Biochemist: A tryptophan stands out at this site, on a strand beside a helix. The target is an effector-binding domain-containing protein from Actinomycetes, and the design is a 67-residue minibinder.

Target: MNAQITTKQTDSLTIAGLTATAPDASRRSTGAVVQSLFGQVIDHMEAAGADRTTPIAHYVPDPDTPEVHITAGYAVPNGSVPGLEPHTLPPTQVASTIHQGAMATISTAYQALATWATANNRQHPLTSPTWREHYLEATGPDNSPWLVELQLELP

Starting design: MTKEERLKKAFKKLEKDLKGFKPSPSMFREVLNQSDEVLEKVIEAIENSDYEEANNLLNYVLVQKRR

The predicted pose of the binder on its target:
Amino acid sequence: MNAQITTKQTDSLTIAGLTATAPDASRRSTGAVVQSLFGQVIDHMEAAGADRTTPIAHYVPDPDTPEVHITAGYAVPNGSVPGLEPHTLPPTQVASTIHQGAMATISTAYQALATWATANNRQHPLTSPTWREHYLEATGPDNSPWLVELQLELP
Amino acid sequence: MTKEERLKKAFKKLEKDLKGFKPSPSMFREVLNQSDEVLEKVIEAIENSDYEEANNLLNYVLVQKRR
Repeated sequence: MNAQITTKQTDSLTIAGLTATAPDASRRSTGAVVQSLFGQVIDHMEAAGADRTTPIAHYVPDPDTPEVHITAGYAVPNGSVPGLEPHTLPPTQVASTIHQGAMATISTAYQALATWATANNRQHPLTSPTWREHYLEATGPDNSPWLVELQLELP
Repeated sequence: MTKEERLKKAFKKLEKDLKGFKPSPSMFREVLNQSDEVLEKVIEAIENSDYEEANNLLNYVLVQKRR
């Protein structure tokens, strides 16, 4: 089954979230940080009575170290949530694919994006790429537990 | 041991073993609110030190859309 990869121009998007740093880009390191962030963000959202919309994670590799700066949060069209920071995802061009299935296979989707970027001469020449995850649907007793849009920011 | 007690013990193990992991009240509650099948998968992954699976399952549980 071939991943469907499209390119698109994103709009500016602001999330209410929290930011922390993972020591490297491995899924062990980034996974531990991002789930801890979502837990904390959910605590703040519930304390404020704020509706949880689309969960979003933004991964920004540090230019000088192996570290990855991670922001996790929820889109907030009209304001702030106490205890959370506004974080704006800038408009940019992305290679996008939608992963539907077990989270254990998400690395295959990331590999497809990386392969596509290399084949299309859209890999970053000097830095690791920035990427985003939009969690569209994670649901239902009889369905795949995930529907996640993966977005690789393009040079 | 109750499901709550098993999960609390599992989270203590994960916090000890996985640098950067910080459990929260919402994380605990959201896992407990899963079906027995998902809850057991989370606990077993942690007990077996399968940290990639544990991270994947916790992320799934936390980012589920709530209506």

Structural biologist: Every structure here, and every gain, loss or unchanged result, is a computational estimate rather than a measurement.

Biochemist: Is it true that lysine in place of the binder's Ser24 would leave binding unaffected?

Structural biologist: No, predicted binding drops sharply. This loop serine rests against the target's Gly39, while the lysine variant has no reliable pose. A long side chain may not fit so near the target's backbone.

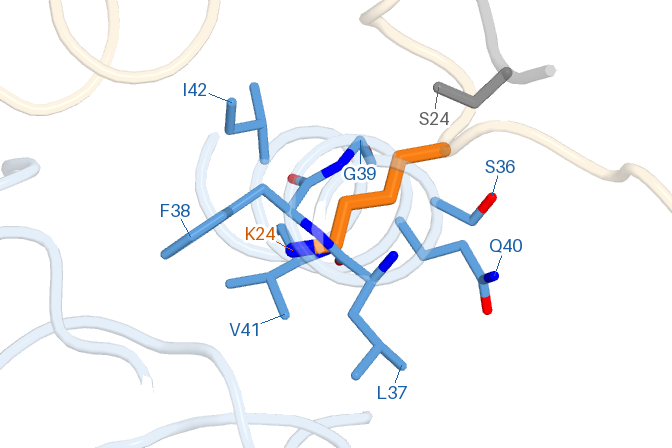
Lysine (orange) in place of Ser24 (gray), laid onto the earlier pose, with target residues including Gly39 and Gln40 in blue. Only one of the repeated predictions is pictured each time, with dashes for its possible hydrogen bonds; some don't hold up in repeat predictions, and the text doesn't count them.

Biochemist: Is complex formation favoured or disfavoured by glycine in place of the binder's Phe21?

Structural biologist: Strongly disfavoured, in the prediction. The ring lies against the target's Gln35, and without it the binder cannot be placed confidently. Glycine probably both removes packing and loosens the loop.

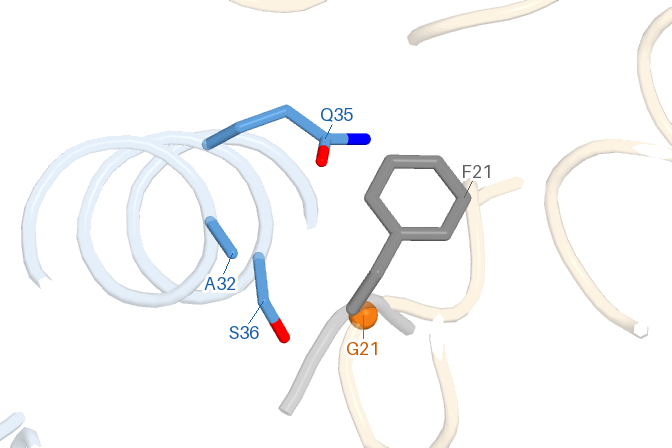
Glycine in place of Phe21, beside the target's Ala32, Gln35 and Ser36.

Biochemist: In which direction does glutamate in place of the binder's Ser26 push binding?

Structural biologist: Far downward, as modelled. This second-helix serine touches the target's Ile42 and hydrogen-bonds to its Asp43. No trustworthy pose emerges for the variant, but a larger, negative side chain beside that aspartate plausibly brings crowding and repulsion.

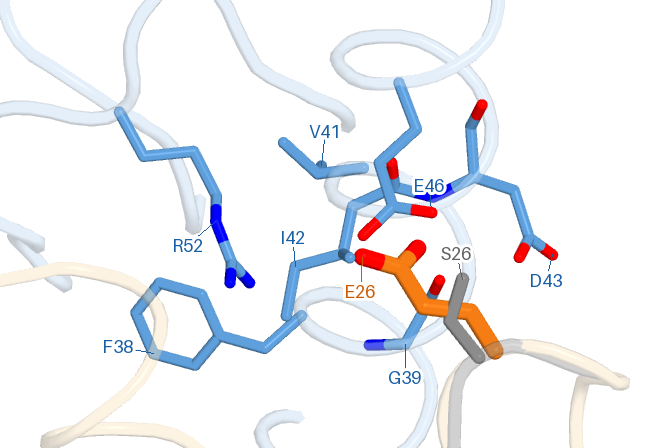
Glutamate in place of Ser26, laid onto the earlier pose, near the target's Ile42, Asp43 and Glu46.

Biochemist: If valine in place of Ser24 were the only difference from the running best, would binding remain the same?

Structural biologist: No, it is expected to fall steeply. The pose is again uncertain. Since even valine fares badly, I infer that the spot against the target's Gly39 needs something small, perhaps also polar. The starting design remains the running best.

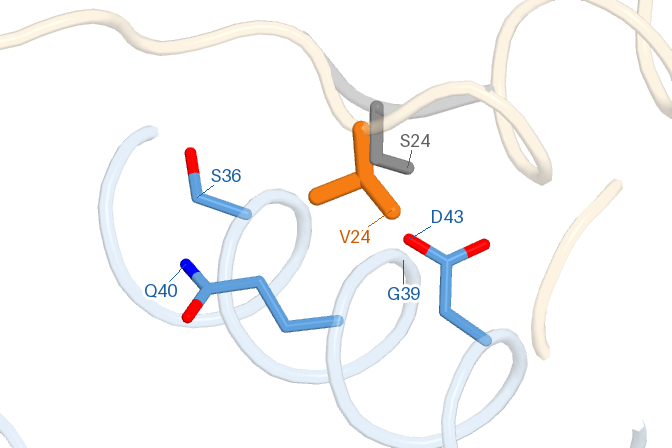
Valine in place of Ser24, laid onto the earlier pose, near the target's Gly39, Gln40 and Asp43.

Biochemist: Would leucine in place of the binder's Asn59 disrupt binding?

Structural biologist: No, it greatly enhances predicted binding and joins the running best. The asparagine, on the fourth helix, hydrogen-bonds to the target's Tyr135 and touches Trp146. Leucine gives up that bond but nestles among the target's Gln35, Phe38, Tyr135 and Trp146. Its particular nonpolar shape seems to suit this aromatic pocket. Elsewhere, hydrogen bonds form to the target's Arg27 and Arg28, and a salt bridge to its Arg52 disappears.

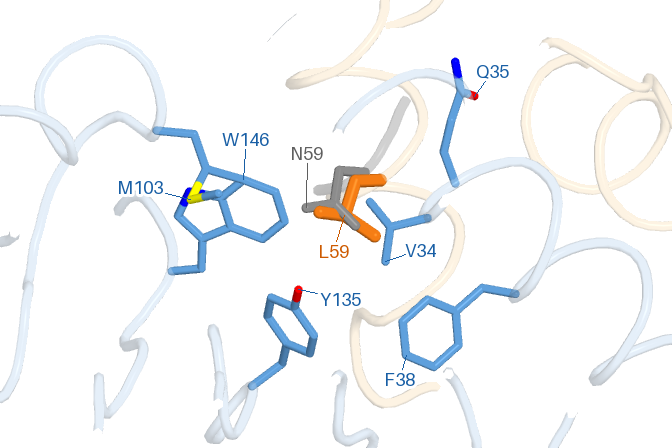
Leucine in place of Asn59, among the target's Phe38, Tyr135 and Trp146.

Biochemist: Is histidine in place of the binder's Asn55 likely to hurt the interaction?

Structural biologist: Yes, in this design it is predicted to hurt. Both residues hydrogen-bond from the fourth helix to the target's Gln35, but histidine bonds to the backbone of the target's Gly31 instead of Arg28. The binder's Leu59 also loses touch with Gln35 and Trp146, so the cost may lie in disturbed packing nearby.

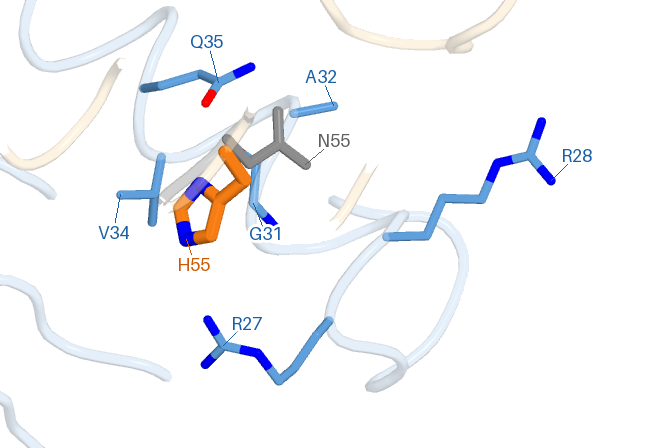
Histidine in place of Asn55, beside the target's Arg28, Gly31 and Gln35.

Biochemist: Is it true that glutamate in place of the binder's Asn56 would leave binding unaffected?

Structural biologist: Yes, computed binding is essentially unaffected. This fourth-helix position keeps touching the target's Met103 and trades a hydrogen bond to Arg27 for one to the backbone of Ala104. The binder's Asp17 loses its backbone bond to the target's Arg28. Gains and losses may cancel, and the swap is not kept.

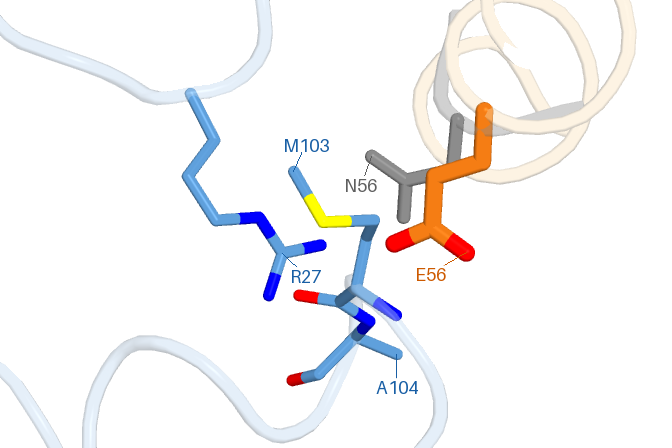
Glutamate in place of Asn56, with the target's Arg27, Met103 and Ala104.

Biochemist: Is complex formation favoured or disfavoured by phenylalanine in place of the binder's Leu62?

Structural biologist: Neither, by the prediction, so leucine stays. Both reach from the fourth helix to the target's Gln35, Phe38, Gly39 and Ile42. The phenylalanine's backbone adds hydrogen bonds to the target's Arg52 and Tyr74, but the binder's Ser24 and Ser26 lose contacts, perhaps offsetting the gains.

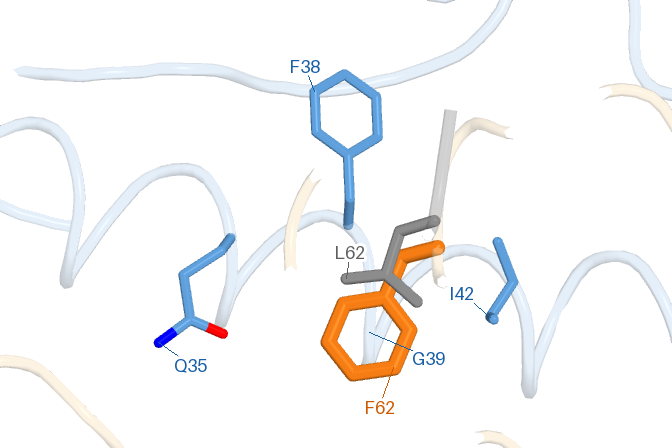
Phenylalanine in place of Leu62, against the target's Gln35, Phe38, Gly39 and Ile42.

Biochemist: In which direction does leucine in place of the binder's Glu30 push binding?

Structural biologist: Upward, as modelled, and the swap is carried forward. This second-helix glutamate sits near the target's Glu46, another negative charge, whereas leucine leans on the target's Ile42. It probably replaces repulsion with hydrophobic contact.

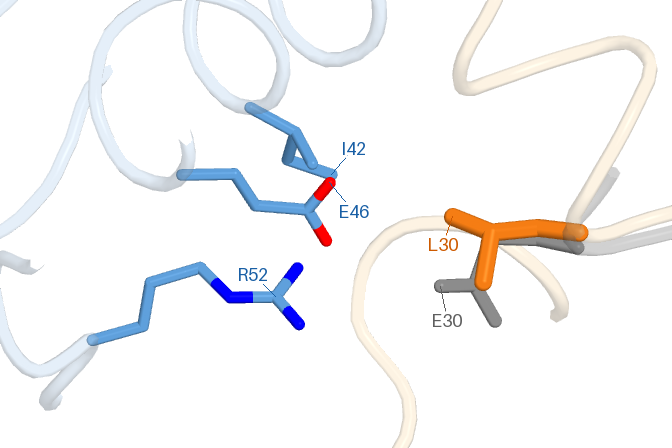
Leucine in place of Glu30, near the target's Ile42, Glu46 and Arg52.

Biochemist: If histidine in place of Asn55 were the only difference from this new running best, would binding remain the same?

Structural biologist: Yes, this time predicted binding stays about level, and asparagine is retained. Histidine makes the same switch to the target's Gly31, and some packing elsewhere is lost, but the binder's Leu59 keeps its contacts. That may be why the same swap is tolerated here.

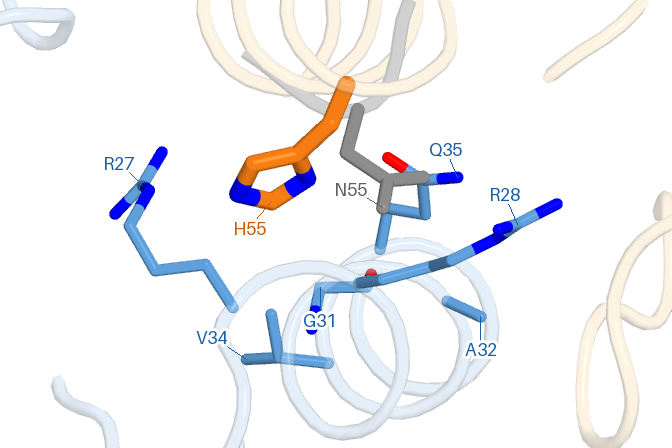
Histidine in place of Asn55, with the target's Arg28, Gly31, Ala32 and Gln35.

Biochemist: Would isoleucine in place of the binder's Leu59 disrupt binding?

Structural biologist: Yes, severely, according to the prediction. Isoleucine still meets the target's Gln35, Tyr135 and Trp146, but touches Val34 instead of Phe38. The binder's Glu52 also leaves the target's Arg28. Hydrophobicity alone seems insufficient: branching closer to the backbone may keep the side chain from filling the pocket.

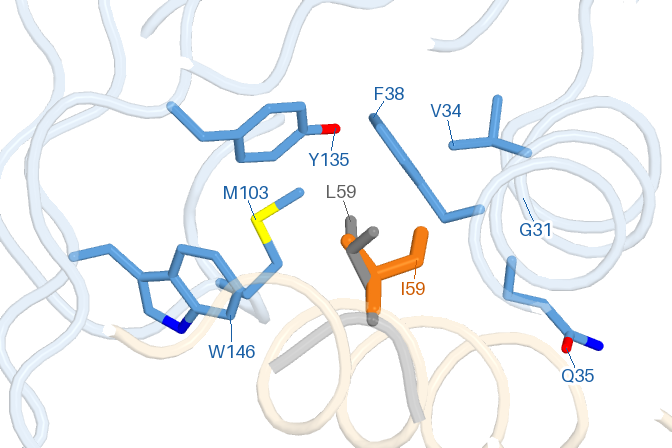
Isoleucine in place of Leu59, among the target's Val34, Phe38, Tyr135 and Trp146.

Biochemist: Is aspartate in place of the binder's Tyr60 likely to hurt the interaction?

Structural biologist: Yes, the expected loss is large. This fourth-helix tyrosine covers the target's loop from Ala138 to Pro141, along with Trp146. Aspartate retains only Pro141 and Trp146. Its new hydrogen bond to the tryptophan apparently cannot replace the ring's broad surface.

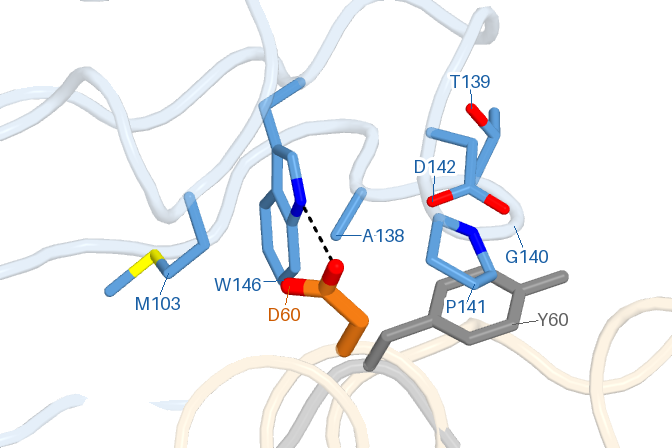
Aspartate in place of Tyr60, beside the target's Ala138 to Asp142 and Trp146.

Biochemist: Is it true that arginine in place of the binder's Glu53 would leave binding unaffected?

Structural biologist: No, predicted binding rises, making this variant the running best. The fourth-helix glutamate has no lasting partner on the target, whereas arginine forms a salt bridge with the target's Asp142. A long, positive side chain likely suits that acidic loop. The binder's Ser24, Ser26 and Lys41 also gain contacts, while its Val38 leaves the target's Pro141.

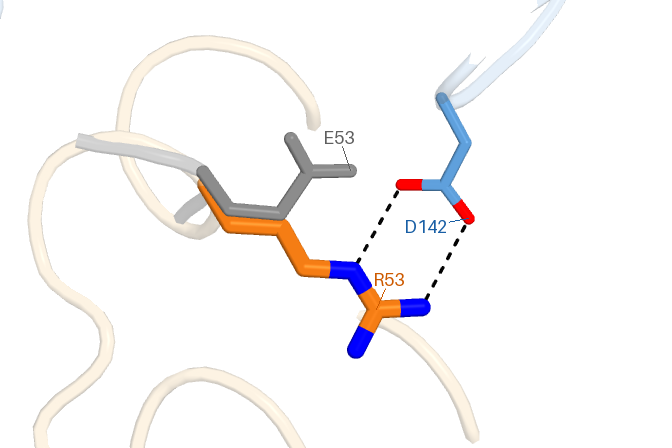
Arginine in place of Glu53, with the target's Asp142.

Biochemist: Is complex formation favoured or disfavoured by tyrosine in place of the binder's Asn55?

Structural biologist: Disfavoured, as computed. Tyrosine lies against the target's Arg27, Gly31 and Gln35 but lacks asparagine's hydrogen bonds to Gln35 and the Arg28 backbone. Bulk seems a poor substitute for those bonds.

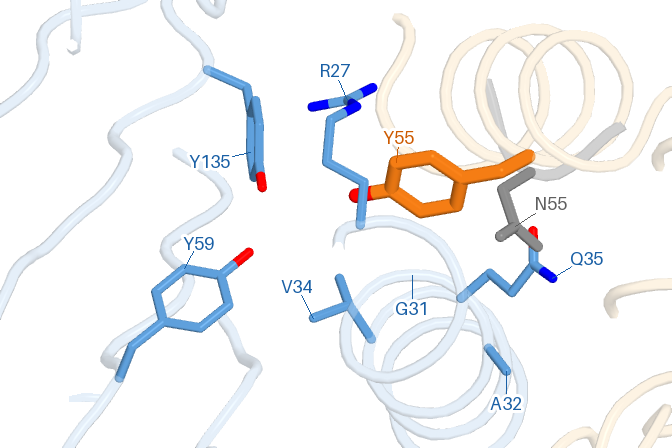
Tyrosine in place of Asn55, near the target's Arg27, Gly31 and Gln35.

Biochemist: In which direction does tyrosine in place of the binder's Pro25 push binding?

Structural biologist: Nowhere much; modelled binding stays put, and proline remains. Either residue, on the second helix, only grazes the target's Asp43, so the position probably contributes little.

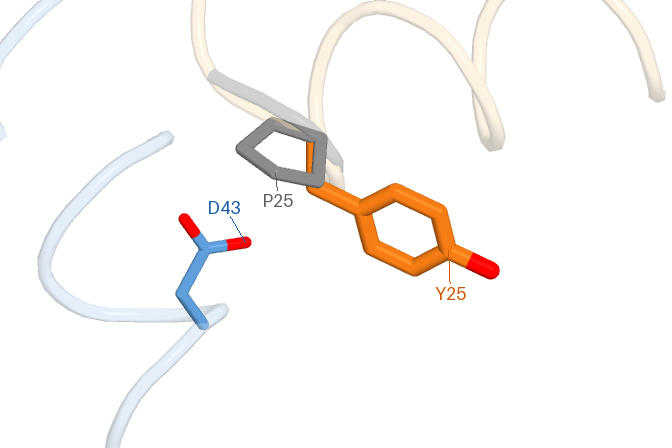
Tyrosine in place of Pro25, with the target's Asp43.

Biochemist: If phenylalanine in place of Ser26 were the only difference from the running best, would binding remain the same?

Structural biologist: No, it is predicted to decrease. The ring touches the target's Ile42, Asp43 and Glu46, but the hydrogen bonds to Asp43 vanish, and the binder's Ser24 loses its hold on the target's Gly39 and Gln40. As with glutamate, a larger residue seems to spoil a close, polar fit.

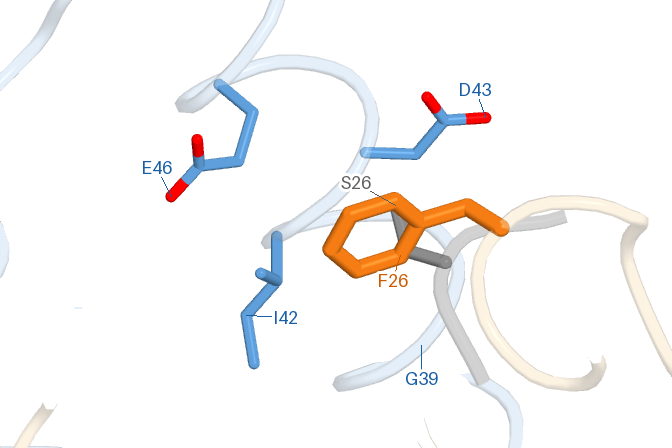
Phenylalanine in place of Ser26, beside the target's Gly39, Ile42, Asp43 and Glu46.

Biochemist: Which design comes out best overall?

Structural biologist: The one with leucine in place of both Glu30 and Asn59, and arginine in place of Glu53. Its predicted binding is far better than the starting design's, and its interface is modelled with confidence.

Final design: MTKEERLKKAFKKLEKDLKGFKPSPSMFRLVLNQSDEVLEKVIEAIENSDYERANNLLLYVLVQKRR

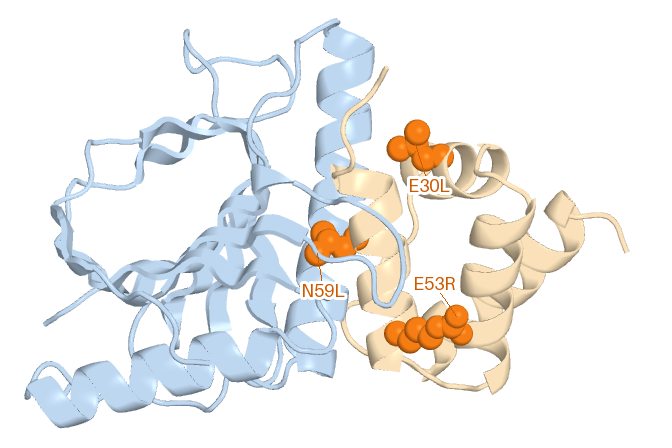
The whole final complex, with the target pale blue, the binder pale orange, and the binder's swapped Leu30, Arg53 and Leu59 as orange spheres.

Biochemist: So what does this target want from a binder?

Structural biologist: On the binder's fourth helix, the predictions favour leucine at 59 for the target's aromatic pocket, a broad ring at 60 against the adjoining loop, and a positive charge at 53 facing the target's Asp142. They prefer a compact hydrogen-bonding residue at 55 and accept leucine or phenylalanine at 62. Elsewhere on the binder, they favour the ring of Phe21, small serines at 24 and 26, and a nonpolar residue at 30 against the target's Ile42. They argue against bulk at 24 or 26, acidic residues facing the target's Asp43 and Glu46, tyrosine at 55, isoleucine at 59, and stripping the ring from 21 or 60.